# Varying a minibinder against a Thalassospira TenI domain protein

The target is a thiamine phosphate synthase/TenI domain-containing protein from Thalassospira.

Target sequence: MDKALLKQARRLNLRNGGPNCPIPPIVLMTDDQRMPNPEAAIPALPRDSMVIFRHYDHPRRFQIAASLRTICRAKGIPFLVANDVSLALRLDADGMHFPEYRALTDPGIYQRIPEYFLHTSACHSLQTIRRLALLPKQIRPDSVLISPIFATQSHPGAKPMSNNKANQMIRACQQANMVPIGLGGISAQTIRNLRTSALASVAGIGFSVGSHLPSR

Starting binder sequence: MSYEELMEVLFKAYKALAEEAILKALEESETASEFFPRQLAIDDRAIAELIRRFGVTLMEAFDAFGIFENWFEEKYGDYFDEVLEEKKRRRER

Here is the predicted structure of the unmutated complex.
Amino acid sequence: MDKALLKQARRLNLRNGGPNCPIPPIVLMTDDQRMPNPEAAIPALPRDSMVIFRHYDHPRRFQIAASLRTICRAKGIPFLVANDVSLALRLDADGMHFPEYRALTDPGIYQRIPEYFLHTSACHSLQTIRRLALLPKQIRPDSVLISPIFATQSHPGAKPMSNNKANQMIRACQQANMVPIGLGGISAQTIRNLRTSALASVAGIGFSVGSHLPSR
Amino acid sequence: MSYEELMEVLFKAYKALAEEAILKALEESETASEFFPRQLAIDDRAIAELIRRFGVTLMEAFDAFGIFENWFEEKYGDYFDEVLEEKKRRRER
């Protein structure tokens, strides 16, 4: 992992999340297309990292998830499963991540996860944050992934959100006691634009050692 | 009234409540830190006013807010970034 990126992420986490922040400075998002070898990516992470496993439709999803869970446990970092409550429970995961549509159309699913789970939600709008803020504290996400912060190759042609929108979302998270995580186009280069940000953590696919993943 | 027609009515009302107020808040603010809480407060008041005026549910008001948010970002997102950056440059000269 790039040392300057890590240093800035840790600074953001301490300043904006504090010493007891439940979300570490670095969040690795897995992707079955852009991360063909996630088992190599995780050992390269700093110890103050978290992994969110996605691989939604992979035919070997359970085997991959079980392997990554074992690696995360050995490294002592949290392992979250996206959307699949059954898989998270079968693997004794540390928490769950939900796509934005759950917040908008089916937040009842949040009652189906253990209270001790770390709970994160994807979020692309202030509307979503306001809906999440109304949830009882017991089922409200601990953290929100705000995306896209910068332009990415992951969504060609998609415009990143304006800084105005991103900062409104970050402040709304703070008001609702949800930790704001930035996602989308965050790199050693672009993190320099986040020096004064109130983000507490940064997320990405290409953070690991050899962070120069091939273009897809 | 269809849901789509309701959203059109609510969007127009929301725009009348929020657009000019947000632009004024931008002009009156010297920093992003000063501006962003003002914008959030304007949005809170506009949502509350939709509920009071039209008797809609909170979820209906949030849907209308989402429509306004997308429209506002498309129309003003770049403008707000430019204005705030220019104000920052003036302070740092």

All structures and effects on binding here are computed by a structure prediction model rather than measured.

## The binder's contacts around target residues 125 to 131

The first variant carries Glu69Leu in the binder's third helix, and it is predicted to bind far more weakly than the starting design. Glu69 hydrogen bonds to the backbone of target Leu126 and Gln127 and forms a salt bridge with target Lys165. Leucine can do neither, which probably explains why the model finds no reliable placement for the variant. The starting design remains the current lead.

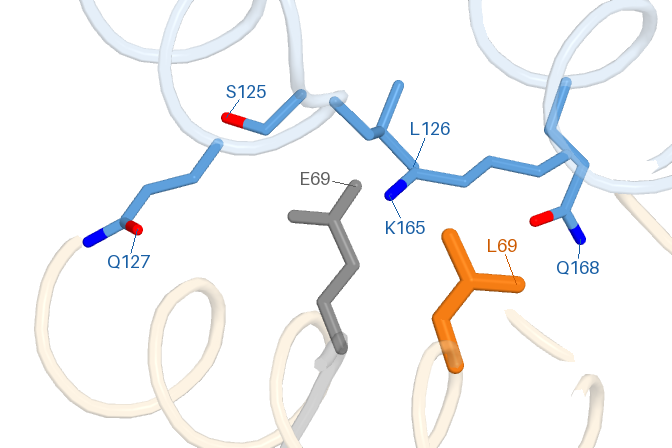
Glu69Leu, with the old side chain in gray, the new one in orange, and target Ser125, Leu126, Gln127, Lys165 and Gln168 in blue. Dashes in these pictures mark polar contacts in a single prediction; a bond that most other predictions lack is treated as absent in the text.

With Met59Gln, earlier in the same helix, predicted affinity is preserved. Methionine rests against target Arg131, whereas glutamine hydrogen bonds to it. Other contacts shift too, with binder Asp63 losing its hydrogen bond to target Gln127. The exchange appears roughly even, and the lead keeps Met59.

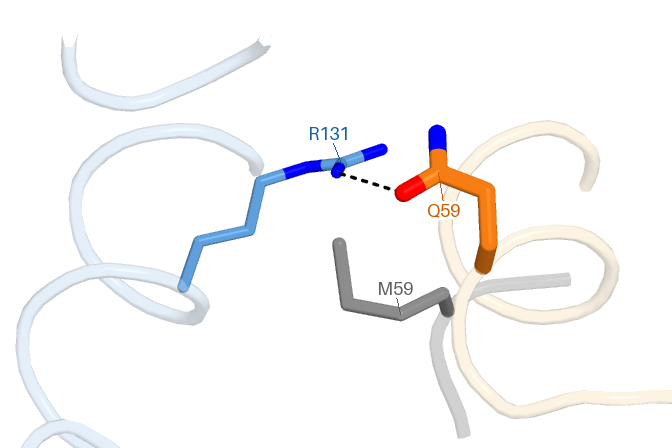
Met59Gln beside target Arg131.

By the model's reckoning, Asp44His, in the second helix, makes a much weaker binder than the current lead. Aspartate forms a salt bridge with target Arg130, while the histidine variant cannot be placed with confidence. A bulkier, mostly neutral ring is presumably a poor partner for that positive charge, and Asp44 stays.

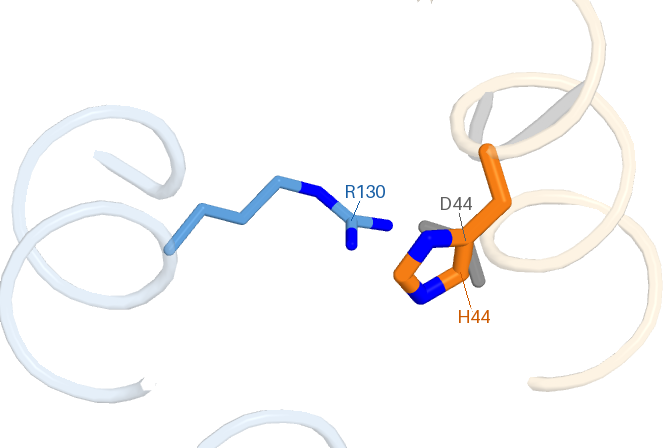
Asp44His near target Arg130, with the variant overlaid on the earlier design's pose.

## Along the target stretch from Ser162 to Ala172

Judged against the current lead, Phe80Val confers improved binding in the prediction. Both side chains, on the binder's third helix, sit against target Asn164, and elsewhere binder Leu40 loses touch with target Leu126. A compact group may fit more easily beside the asparagine, but the contacts do not really explain the gain. Val80 is carried forward.

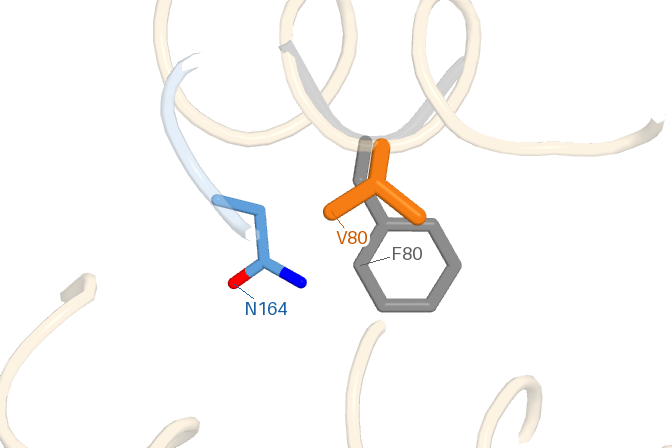
Phe80Val next to target Asn164.

The Glu73Asp variant, set against this new lead, is expected to bind far more weakly. Binder Glu73 hydrogen bonds to both the backbone and side chain of target Ser162, a loop residue, and lies against target Lys165. Aspartate keeps the charge but is one carbon shorter, and no dependable complex emerges. Reach seems to matter here, so charge alone would not be enough. Glu73 is retained.

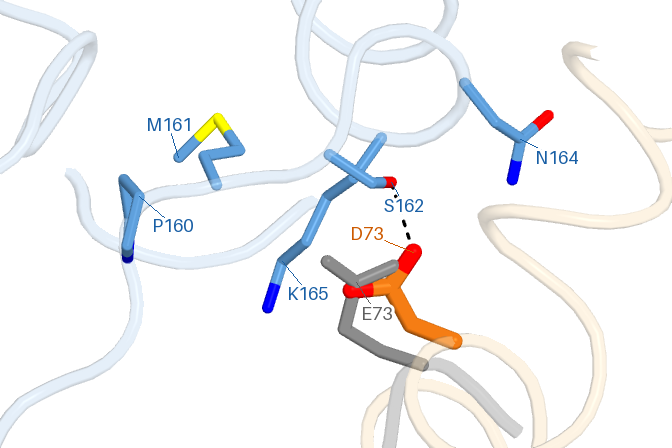
Glu73Asp among target Pro160, Met161, Ser162, Asn164 and Lys165.

Where Leu40Met is made in the second helix, the binder's computed affinity climbs sharply. Leucine only grazes target Arg130, while methionine settles against target Arg171 and Ala172. The backbone of binder Phe36 also gains a hydrogen bond to target Gln168, and binder Leu58 meets target Leu134. The new contacts need not be the cause, since the benefit could come from removing an awkwardly fitting leucine. Met40 joins Val80 in the lead.

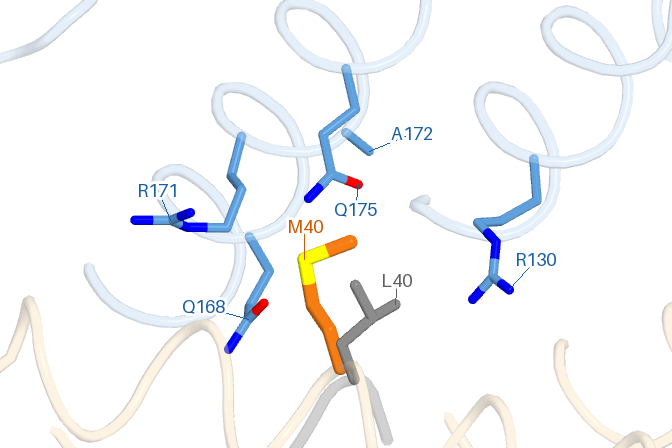
Leu40Met with target Arg130, Gln168, Arg171, Ala172 and Gln175.

The model rates the Asp81Asn variant a far weaker binder than the current lead. Binder Asp81 nestles against target Ser162 and Asn163 and hydrogen bonds to the backbone of target Asn163 and Asn164, where a helix begins. Exposed backbone NH groups at the start of a helix generally favor a negative charge. Asparagine has nearly the same shape but is neutral, which may be why this variant has no convincing bound arrangement.

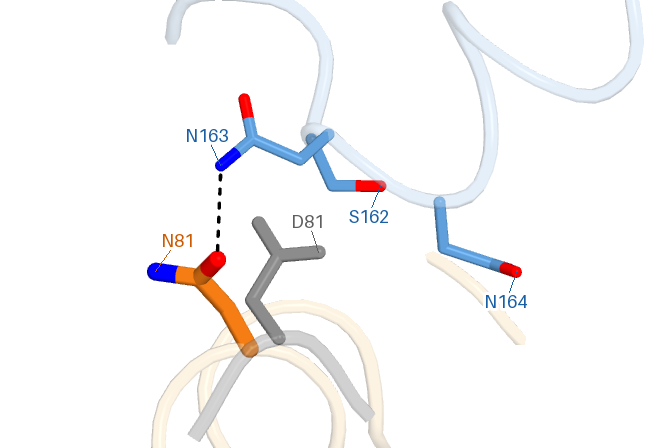
Asp81Asn beside target Ser162, Asn163 and Asn164.

Compared with the same lead, Asp81Leu confers greatly diminished predicted binding. Leucine's side chain has nothing with which to accept hydrogen bonds from the target backbone, and again the model cannot settle on a complex. Both substitutions point to a need for the carboxylate, and the lead keeps Asp81.

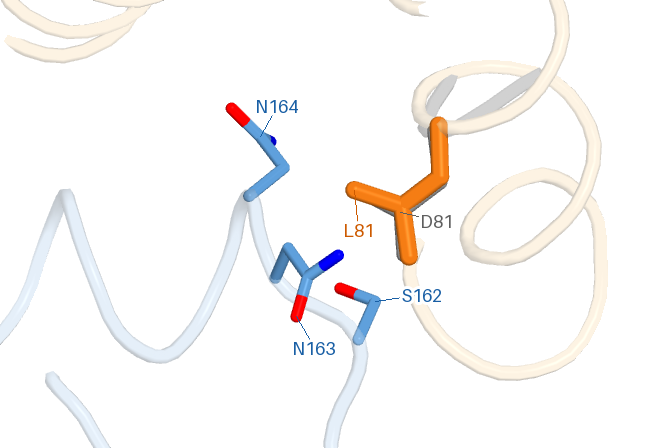
Asp81Leu superimposed on the earlier design's pose, with target Ser162, Asn163 and Asn164.

## Across the target's two helices

Back at binder position 69, the Glu69Ser variant is modelled as binding much more weakly than the current lead. Glutamate links the backbone of target Leu126 and Gln127 on one helix to target Lys165 on another. Serine can form hydrogen bonds, but it is uncharged and probably too short for this job, and the binder's placement becomes uncertain. The substitution is dropped.

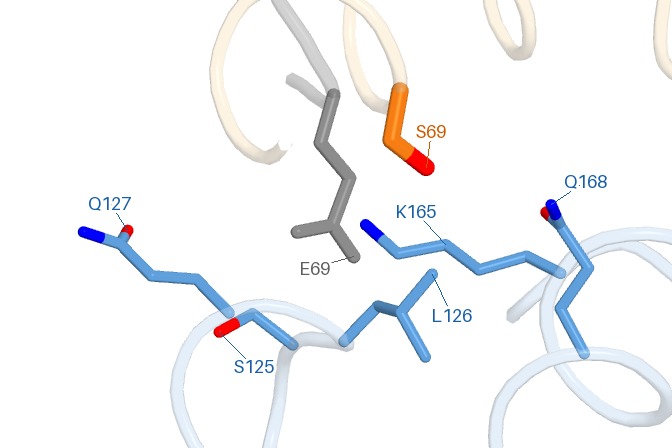
Glu69Ser with target Ser125, Leu126, Gln127, Lys165 and Gln168.

With Met40Thr, predicted affinity holds about steady. Threonine gives up methionine's packing against target Arg171 and Ala172 and makes no consistent contact of its own, while binder Leu58 parts from target Leu134. Those contacts therefore look dispensable, supporting the idea that the earlier gain came largely from removing leucine. Met40 stays in the lead.

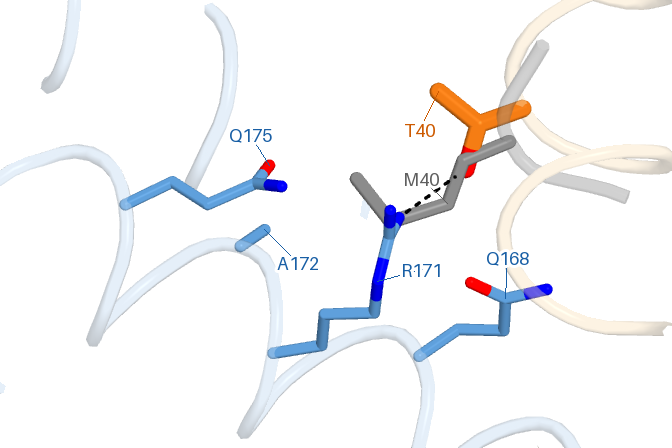
Met40Thr near target Gln168, Arg171, Ala172 and Gln175.

By the model's estimate, Phe36Val yields a stronger binder than the current lead. On the binder's second helix, phenylalanine spreads across target Asn164, Asn167, Gln168 and Arg171, with a backbone hydrogen bond to Gln168. Valine touches just Asn167 and Gln168, but binder Pro37 now meets target Arg171, and binder Ile47 meets target Arg130. Removing the large ring may let the helix seat better against this polar surface. Val36 is carried forward.

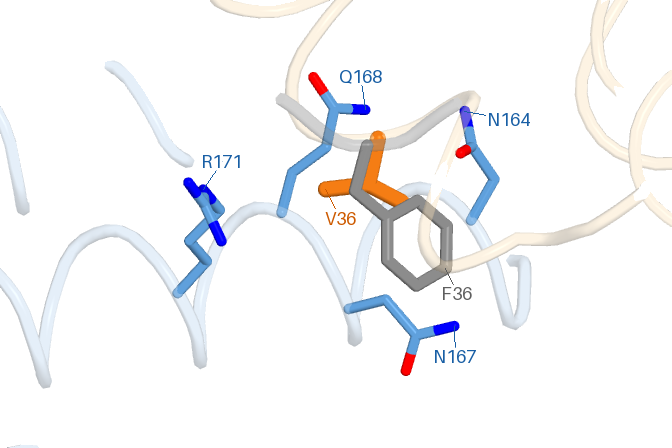
Phe36Val facing target Asn164, Asn167, Gln168 and Arg171.

Relative to that updated lead, Glu73Ile brings diminished binding in the model. Isoleucine still leans on target Lys165 but cannot make glutamate's hydrogen bonds to target Ser162. Binder Glu69 also loses its salt bridge to Lys165, and binder Phe35 and Ile47 lose their packing against the target. As with aspartate, the likely shortcoming is the lack of a polar group that reaches the loop. Glu73 remains.

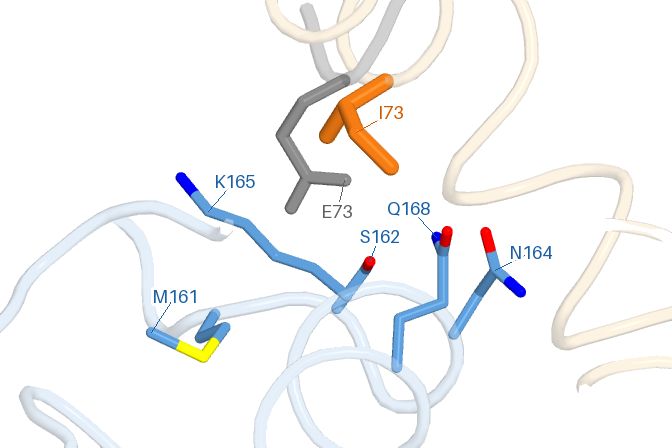
Glu73Ile among target Met161, Ser162, Asn164, Lys165 and Gln168.

The Met40Trp variant and the current lead are predicted to bind about equally. Methionine in this lead contacts target Gln168, Arg171 and Ala172, whereas tryptophan lies against target Arg130 and Ala172. With both small threonine and bulky tryptophan tolerated, this position does not behave like a tightly shaped pocket. The lead keeps methionine.

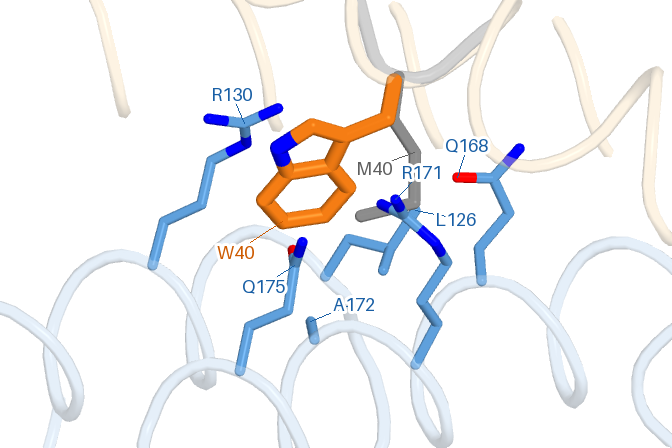
Met40Trp with target Leu126, Arg130, Gln168, Arg171, Ala172 and Gln175.

## Around target Gln127 and Arg171

Where Gly66Gln is made in the third helix, modelled affinity is essentially unchanged. Glycine only brushes target Gln127, while glutamine packs against it and hydrogen bonds to the backbone of target Leu126 and Gln127. However, binder Glu69 loses its own bond to Leu126, and binder Phe65 loses contact with Gln127. The new side chain seems partly to take over interactions its neighbors already supplied, and it is not adopted.

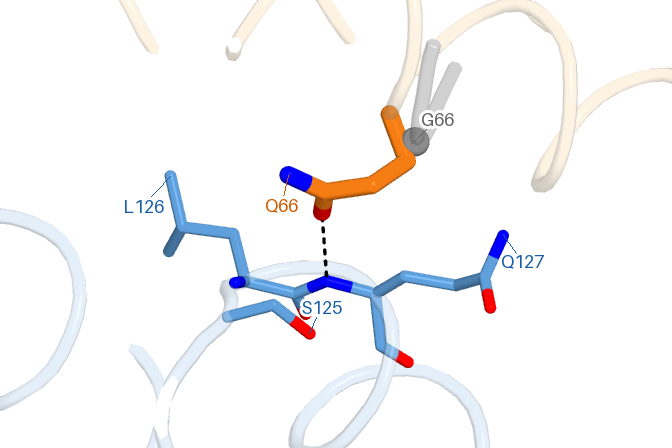
Gly66Gln beside target Ser125, Leu126 and Gln127.

As the model sees it, the Pro37Leu variant is about as good a binder as the current lead. Either residue rests on target Arg171, and the variant adds a contact between binder Met59 and target Arg131. Leucine usually suits a helix better than proline does, but that brings no evident advantage at this interface. Pro37 stays.

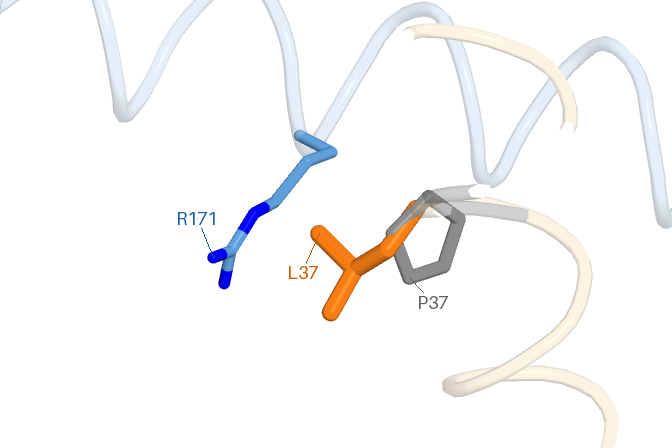
Pro37Leu next to target Arg171.

Judged against the current lead, Glu69Arg confers far poorer predicted binding. Glutamate accepts hydrogen bonds from the backbone of target Leu126 and Gln127 and pairs with target Lys165, whereas arginine leaves the model without a trustworthy complex. Its side chain is a hydrogen bond donor and would be expected to repel the lysine. Like leucine and serine, it lacks the carboxylate this site appears to need, so Glu69 is kept.

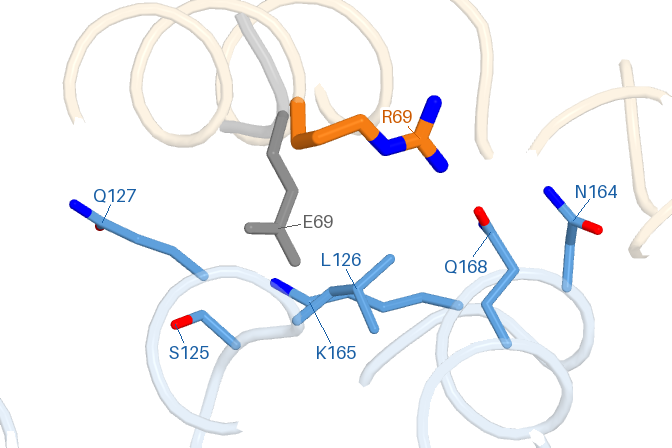
Glu69Arg laid onto the earlier design's pose, with target Ser125, Leu126, Gln127, Asn164, Lys165 and Gln168.

## The whole interface

The best design overall combines Phe36Val, Leu40Met and Phe80Val. Its interface is modelled with confidence, and it is predicted to bind far better than the starting design.

Its sequence: MSYEELMEVLFKAYKALAEEAILKALEESETASEFVPRQMAIDDRAIAELIRRFGVTLMEAFDAFGIFENWFEEKYGDYVDEVLEEKKRRRER

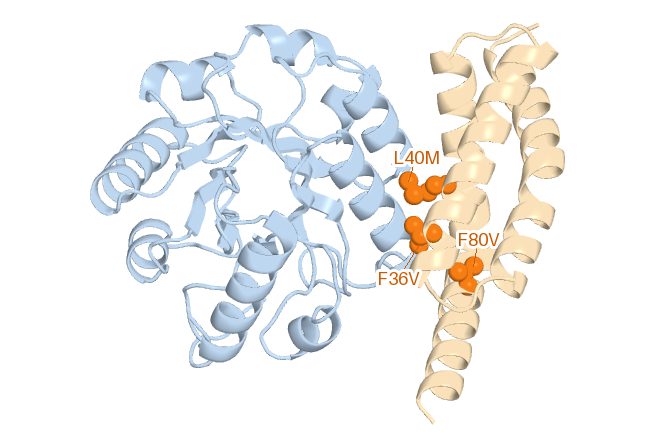
The whole final complex, with the target in pale blue, the binder in pale orange, and the side chains from Phe36Val, Leu40Met and Phe80Val as orange spheres.

Above all, the predictions favor a binder with precisely placed acidic side chains. Binder Asp44 pairs with target Arg130, binder Glu69 joins the backbone of target Leu126 and Gln127 to target Lys165, binder Glu73 reaches target Ser162, and binder Asp81 caps the target helix at Asn163 and Asn164. Every replacement tried at these positions lowers predicted binding, even the conservative Glu73Asp and Asp81Asn.

Around those anchors, the model prefers compact valine to phenylalanine at binder positions 36 and 80, both facing polar target residues. At binder position 40 it favors methionine over leucine, with threonine and tryptophan doing about as well as methionine. Binder positions 59, 66 and 37 tolerate the substitutions tried without benefiting from them. Binder Phe62, Asp63 and Phe65 also contact the target helix bearing Gln127, though no variant tests their importance.

The predictions thus argue against neutralizing, shortening or reversing the acidic anchors, against phenylalanine at 36 and 80 or leucine at 40, and against assuming that an added contact will improve the design.